The starting design was a 69-residue minibinder that laid its first strand along a strand of a Nudix hydrolase domain-containing protein from a Bacillota bacterium.

Target sequence: MQYPKHIVYVTGIIENEQGEILMIKSSYRPGWEPPGGIVELGEDAITAVVREVKEETGYDVKITGILSVVQNTGSPGSEAKFGLVFKGEPTGGQAQTSAESLAVAWLPPDQALELIQAEGMKVRVLDALAFAGKVNFKAYISKPSFQVVRELR

Starting design: MRLVLTRTVPFYDENTTEEEIKEKKKENYEIGMEIVEELEELGYKLVEIHGKFDEKEKRYTITFVLEKP

Structure prediction before any mutation:
């Protein structure tokens, strides 16, 4: 018997001094989203989110906290994932797009939420904005439709 | 409400022709305008476009500035 597998995904909520968050126009999904990606074998999750932010946006960042854990438990047509949502701030670099990011922008949180179309990405940003000193946990399914099935705040 | 979005053309070097640079600038602009059109459907208005070539960094950045009333 093989052990079950989950994808580990990381998301960076990177906030500048003006309170804006770093966003990309996705080449994969409709809408805008915070930068992120899959944790590769041989790297830790903080290394992964710093790498993904650099690759997708051109910015160097430091991670200052973990905000939430988000789990997609999987369903037909949807892979099982654990998402780690990190808080960070820019330390250098400048805007640069990639094959995975069609545009880069700093957006006030309300404006950012308006532009997100993927429900799982919207949840990540909403939970980050609601952070009150305890890491949030949320589990959801995305098929046949988005549904939160467990929450711990 | 102001939105500033940025696209960067891939790295250039001394072997990149003027024609290749021109084509990549055109492509970069066209993709950016597709995004602008999506934002215009949400009530944004395009107010500025500007490009910056950084010869030292070997890249071209195009910036679109939008506003929403």

All structures and binding outcomes described here were computed, not measured.

The strands paired through a backbone hydrogen bond between binder T6 and target V104. Nearby, binder L3 rested on target L107, and binder L5 on target W32 and A103, while binder R7 hydrogen-bonded to the backbone of target L102. Binder T8 and R59 met the target loop running from Q94 to T97. From the binder's helix, I35 lay against target K25 and L102, and E38 formed a salt bridge with that lysine. Binder M1, L39, Y44 and K68 reached the target's helical residues Q111, E114 and L115.

## Trial 1: Positions 3 and 35

With L3→N + I35→M, computed binding went down, and the starting design remained the incumbent. The asparagine traded leucine's packing against target L107 for a hydrogen bond to the backbone of target W106. The methionine stayed on target K25 but left L102 for W32 and A103. Other contacts shifted too: binder E38 bonded to target W32, binder L42 replaced L39 against target L115, and binder K68 lost its salt bridge to target E114. Neither change could be blamed alone.

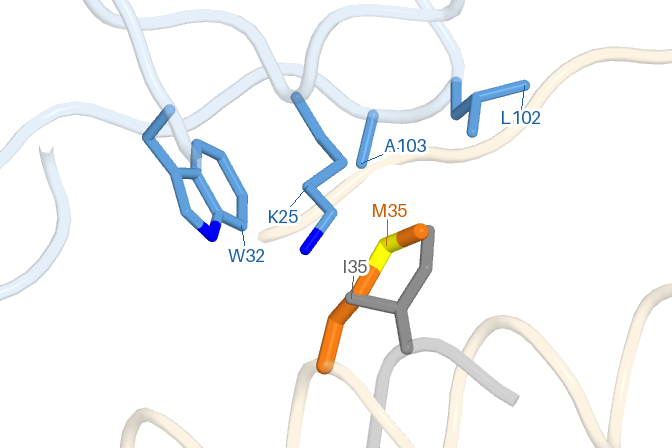
Binder I35→M beside target K25, W32, L102 and A103, with the old side chain in gray, the new one in orange and target residues in blue. Only one of the repeated predictions is pictured each time, with dashes for its possible hydrogen bonds; only those that persist from model to model count as bonds in the text.

## Trial 2: Position 59

R59→D, in the binder's third strand, weakened the modelled interaction and was dropped. Arginine had lain against target Q94 while hydrogen-bonding to Q96. Aspartate kept a bond to Q96 but lost the packing, which suggested that the length of the side chain mattered as well as its polar tip.

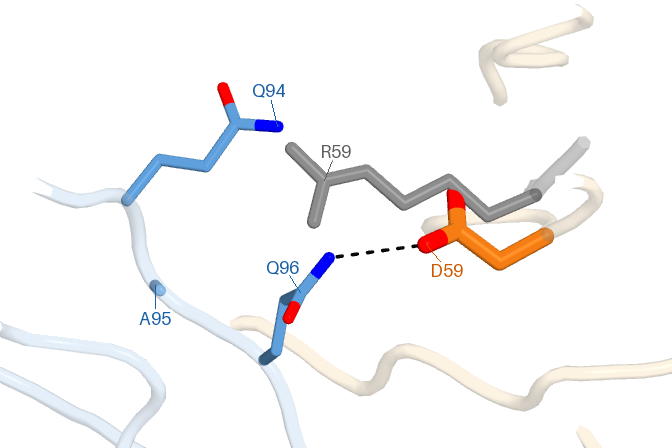
Binder R59→D with target Q94, A95 and Q96.

## Trial 3: Position 10

P10→D raised computed binding sharply and was carried forward. Proline, in the binder's first strand, had made no steady contact with the target, and aspartate only grazed target Q96. So light a touch did not explain so large a gain. Replacing proline restores a backbone NH and removes a ring constraint, which may have helped the strand settle beside the target loop.

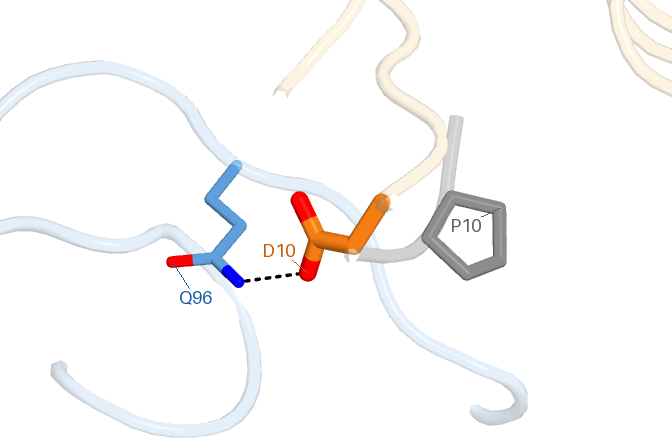
Binder P10→D near target Q96.

## Trial 4: Position 35

After I35→D, the modelled interaction was far weaker, and the incumbent stood. Isoleucine had reached from the binder's helix to target K25 and L102. The variant could not be placed on the target with confidence, so its contacts were unknown. A carboxylate is costly to strip of water, and beside a leucine that cost plausibly outweighed any attraction to the lysine.

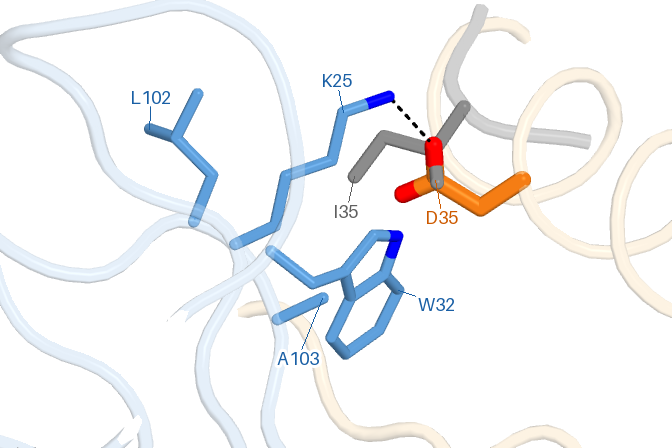
Binder I35→D with target K25, W32, L102 and A103.

## Trial 5: Positions 8 and 47

T8→A + V47→T left computed binding about level, and the pair was not adopted. In the incumbent, threonine 8 lay against target Q96 and hydrogen-bonded to both the side chain and backbone of T97. Alanine had no hydroxyl to offer, but its backbone bonded to both residues, perhaps making up part of the loss. Position 47, in the binder's second strand, had no lasting target contact in either form.

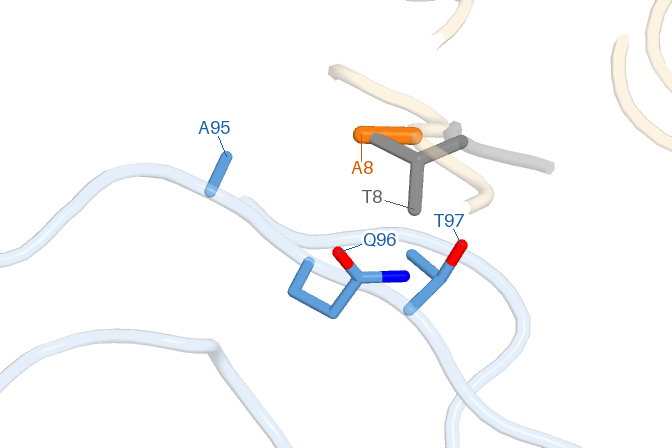
Binder T8→A beside target A95, Q96 and T97.

## Trial 6: Position 3

L3→S sent computed binding steeply down, so leucine stayed. It had packed against target L107, which the small, polar serine scarcely reached. The likely cause was the loss of hydrophobic contact between the two leucines, a reading consistent with the asparagine variant in trial 1.

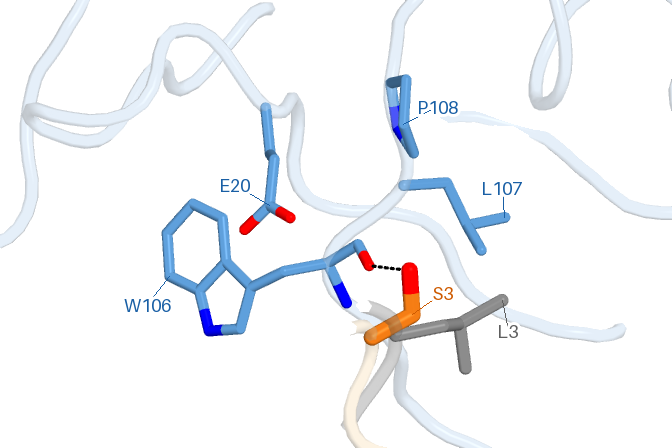
Binder L3→S, with the old binder laid onto the new pose, near target E20, W106, L107 and P108.

## Trial 7: Positions 8 and 38

The pair T8→N + E38→Q made the modelled interaction much weaker and was discarded. No reliable pose emerged. Threonine had been hydrogen-bonded to target T97, and glutamate had formed the salt bridge with target K25. Asparagine presents its polar groups in a different geometry, and glutamine carries no charge, so either change or both could have been responsible.

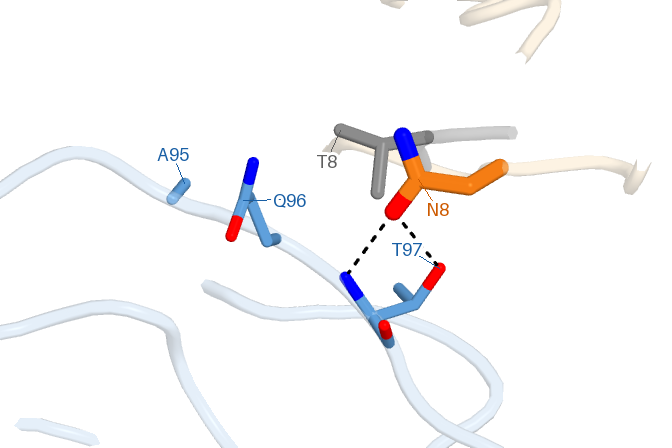
Binder T8→N with target A95, Q96 and T97.

## Trial 8: Position 5

With L5→H, computed binding fell a long way, leaving the incumbent in place. Histidine lay against target W32 and A103 just as leucine had, although binder R7 lost its packing on A103. Touching the same neighbours was evidently not enough. The flat, polar imidazole probably suited this hydrophobic patch less well than an aliphatic side chain did.

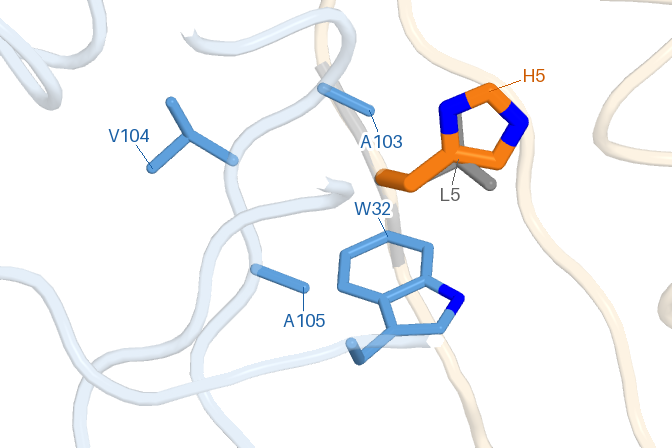
Binder L5→H beside target W32, A103, V104 and A105.

## Trial 9: Position 7

R7→Q greatly weakened the modelled interaction and was set aside. Glutamine preserved the hydrogen bond to the backbone of target L102, but not arginine's packing against L102 and A103. Arginine's long side chain can cover nonpolar surface while its tip donates hydrogen bonds, and that double role seemed important here. The loss of positive charge may also have contributed.

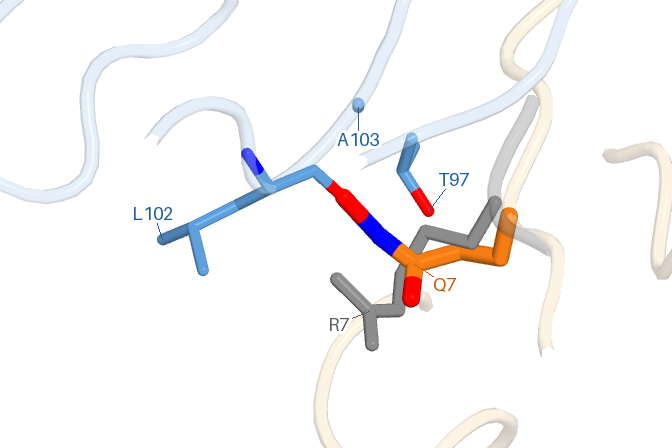
Binder R7→Q with target T97, L102 and A103.

## Trial 10: Position 5

With L5→M, computed binding went up, and the variant became the incumbent. Methionine kept leucine's partners, target W32 and A103, and the backbone of binder R2 gained a hydrogen bond to target Q111. Unlike histidine, methionine is nonpolar and flexible, and its sulfur often sits well against aromatic rings. A better fit to the tryptophan was therefore a reasonable inference.

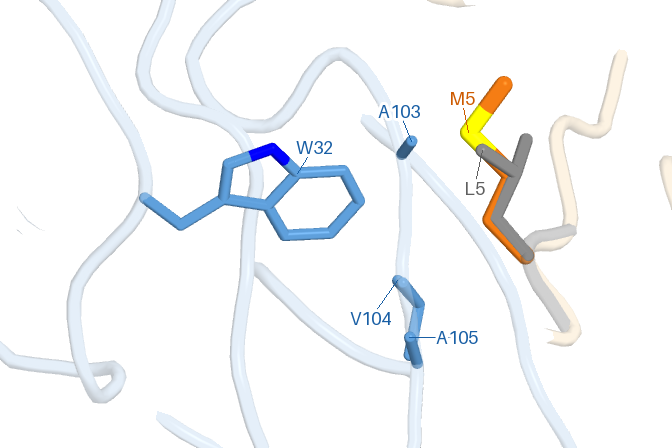
Binder L5→M beside target W32, A103, V104 and A105.

## Trial 11: Positions 38 and 59

E38→D + R59→I gave a weaker modelled interaction, and neither change was kept. Aspartate retained the charge at position 38 but lost the salt bridge to target K25, presumably because it was a methylene shorter. Isoleucine still rested on target Q96 but could not replace arginine's hydrogen bond to it. A bond between binder D10 and Q96, present in the incumbent, also disappeared. The cost could not be divided between the two changes.

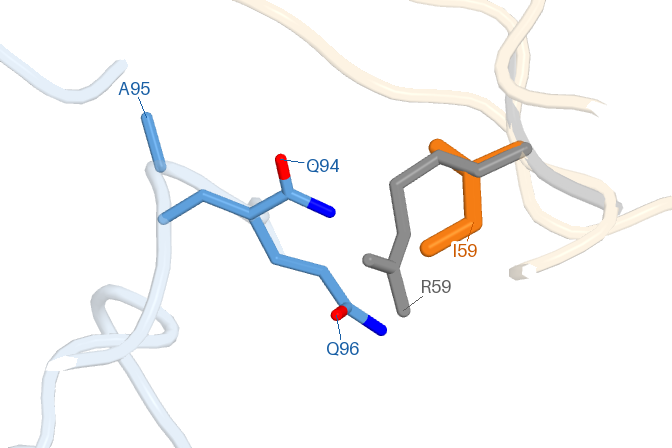
Binder R59→I with target Q94, A95 and Q96.

## Trial 12: Positions 6 and 62

T6→Q + I62→L strengthened the modelled interaction, and both changes were carried forward. Glutamine, like threonine, lay against target A95 and paired with V104 through its backbone. Position 62, in the binder's third strand, made no steady target contact before or after. The new contact lay elsewhere, a hydrogen bond from binder D54 to target Q94. A small adjustment of the binder's sheet may have allowed it, but neither change could be credited alone.

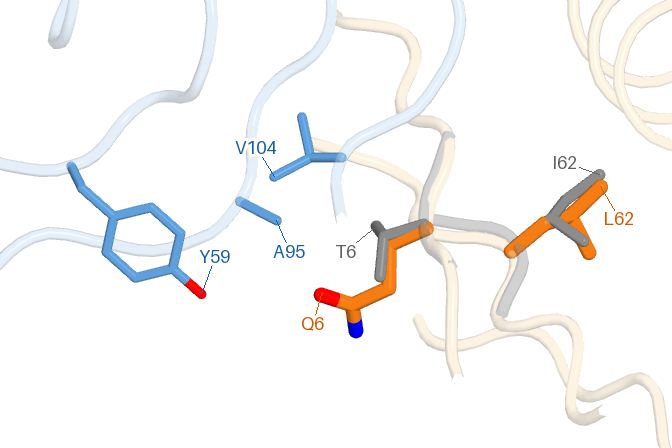
Binder T6→Q + I62→L with target Y59, A95 and V104.

## Trial 13: Position 59

R59→N lowered computed binding, and arginine was retained. In this incumbent it both packed against target Q96 and hydrogen-bonded to it, whereas asparagine only brushed Q94 and Q96. Aspartate had earlier supplied a bond without packing, and isoleucine packing without a bond. Arginine's advantage appeared to be that it could supply both.

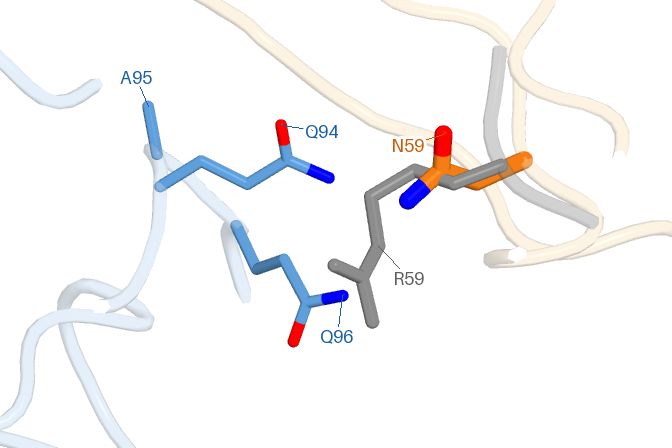
Binder R59→N near target Q94, A95 and Q96.

## Trial 14: Position 8

After T8→M, computed binding dropped sharply, and the incumbent stood. Methionine spread across target A95, Q96 and T97, and its backbone still bonded to T97, but threonine's side-chain hydrogen bonds were gone. Binder R7 also lost its packing on target L102, and binder R59 its bond to target Q96. The larger side chain probably crowded the loop, gaining contact at its neighbours' expense.

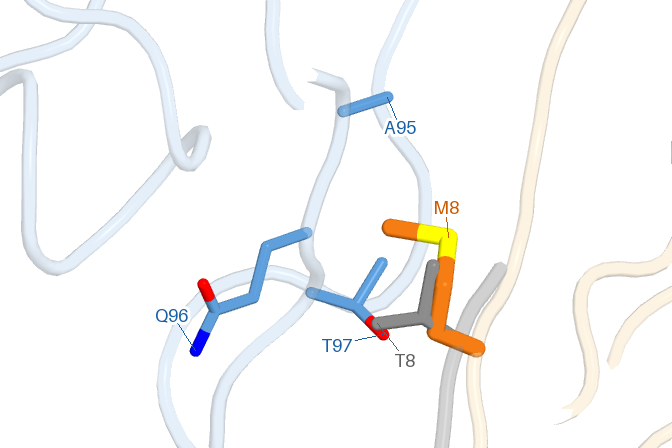
Binder T8→M beside target A95, Q96 and T97.

## Trial 15: Position 8

T8→A, this time alone, made the modelled interaction weaker and was not kept. As in trial 5, alanine bonded to target Q96 and T97 through its backbone only, but here binder D10 also lost its hydrogen bond to Q96. Threonine's side chain thus seemed useful, though removing it cost less than enlarging it to methionine. The level result in trial 5 could have reflected the accompanying V47→T or the different incumbent.

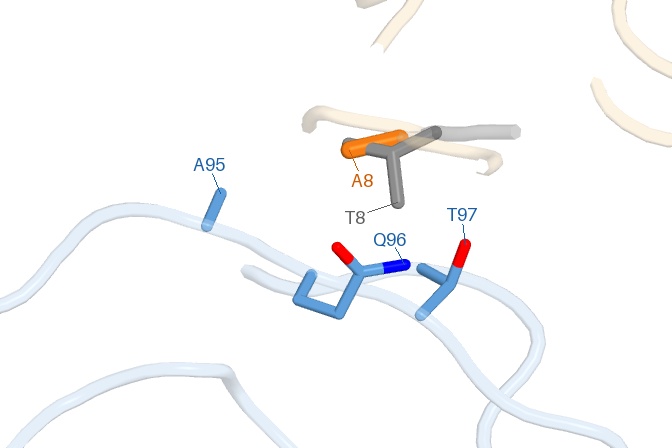
Binder T8→A with target A95, Q96 and T97.

## Trial 16: Position 6

With Q6→Y, computed binding was essentially unchanged, and glutamine stayed. Tyrosine maintained the contact with target A95 and the backbone pairing with V104, while binder R7 lost its packing on target L102. Threonine, glutamine and tyrosine had all made the same contacts, suggesting that this position worked largely through its backbone and had room for varied side chains.

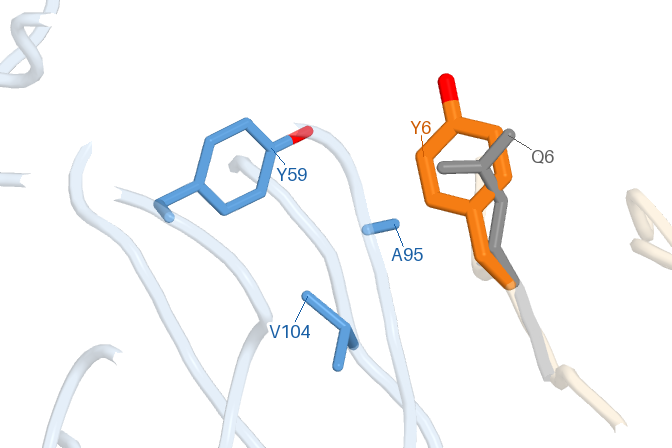
Binder Q6→Y near target Y59, A95 and V104.

## The final design and what the target favored

The best design was the incumbent from trial 12, carrying L5→M + T6→Q + P10→D + I62→L. Its computed binding was far above that of the starting design, and its interface was predicted with confidence.

Final design: MRLVMQRTVDFYDENTTEEEIKEKKKENYEIGMEIVEELEELGYKLVEIHGKFDEKEKRYTLTFVLEKP

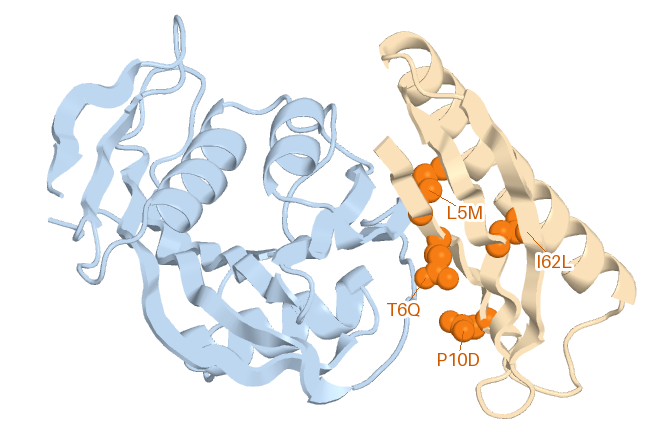
The whole final complex, with the target in pale blue, the binder in pale orange and the side chains that differ from the start as orange spheres.

The predictions favored a binder whose first strand paired with target V104 and carried most of the interface. On that strand they preferred leucine at position 3 against target L107, methionine at 5 against target W32 and A103, and arginine at 7 along target L102 and A103. Position 6 was more tolerant.

At the target's Q94 to T97 loop, they favored polar side chains of suitable reach: a compact threonine at binder position 8 and a long arginine at 59. Aspartate in place of proline at 10 gave the largest predicted gain, although its contacts did not fully account for it. On the binder's helix, the preferred arrangement was a hydrophobic isoleucine at 35 and a glutamate at 38 long enough to reach target K25, though position 38 was never changed alone.

The predictions argued against polar or charged replacements at binder positions 3, 5 and 35, added bulk at 8, and shorter side chains at 7 and 59. At those last two positions, keeping a hydrogen bond while giving up the packing was not enough to preserve computed binding.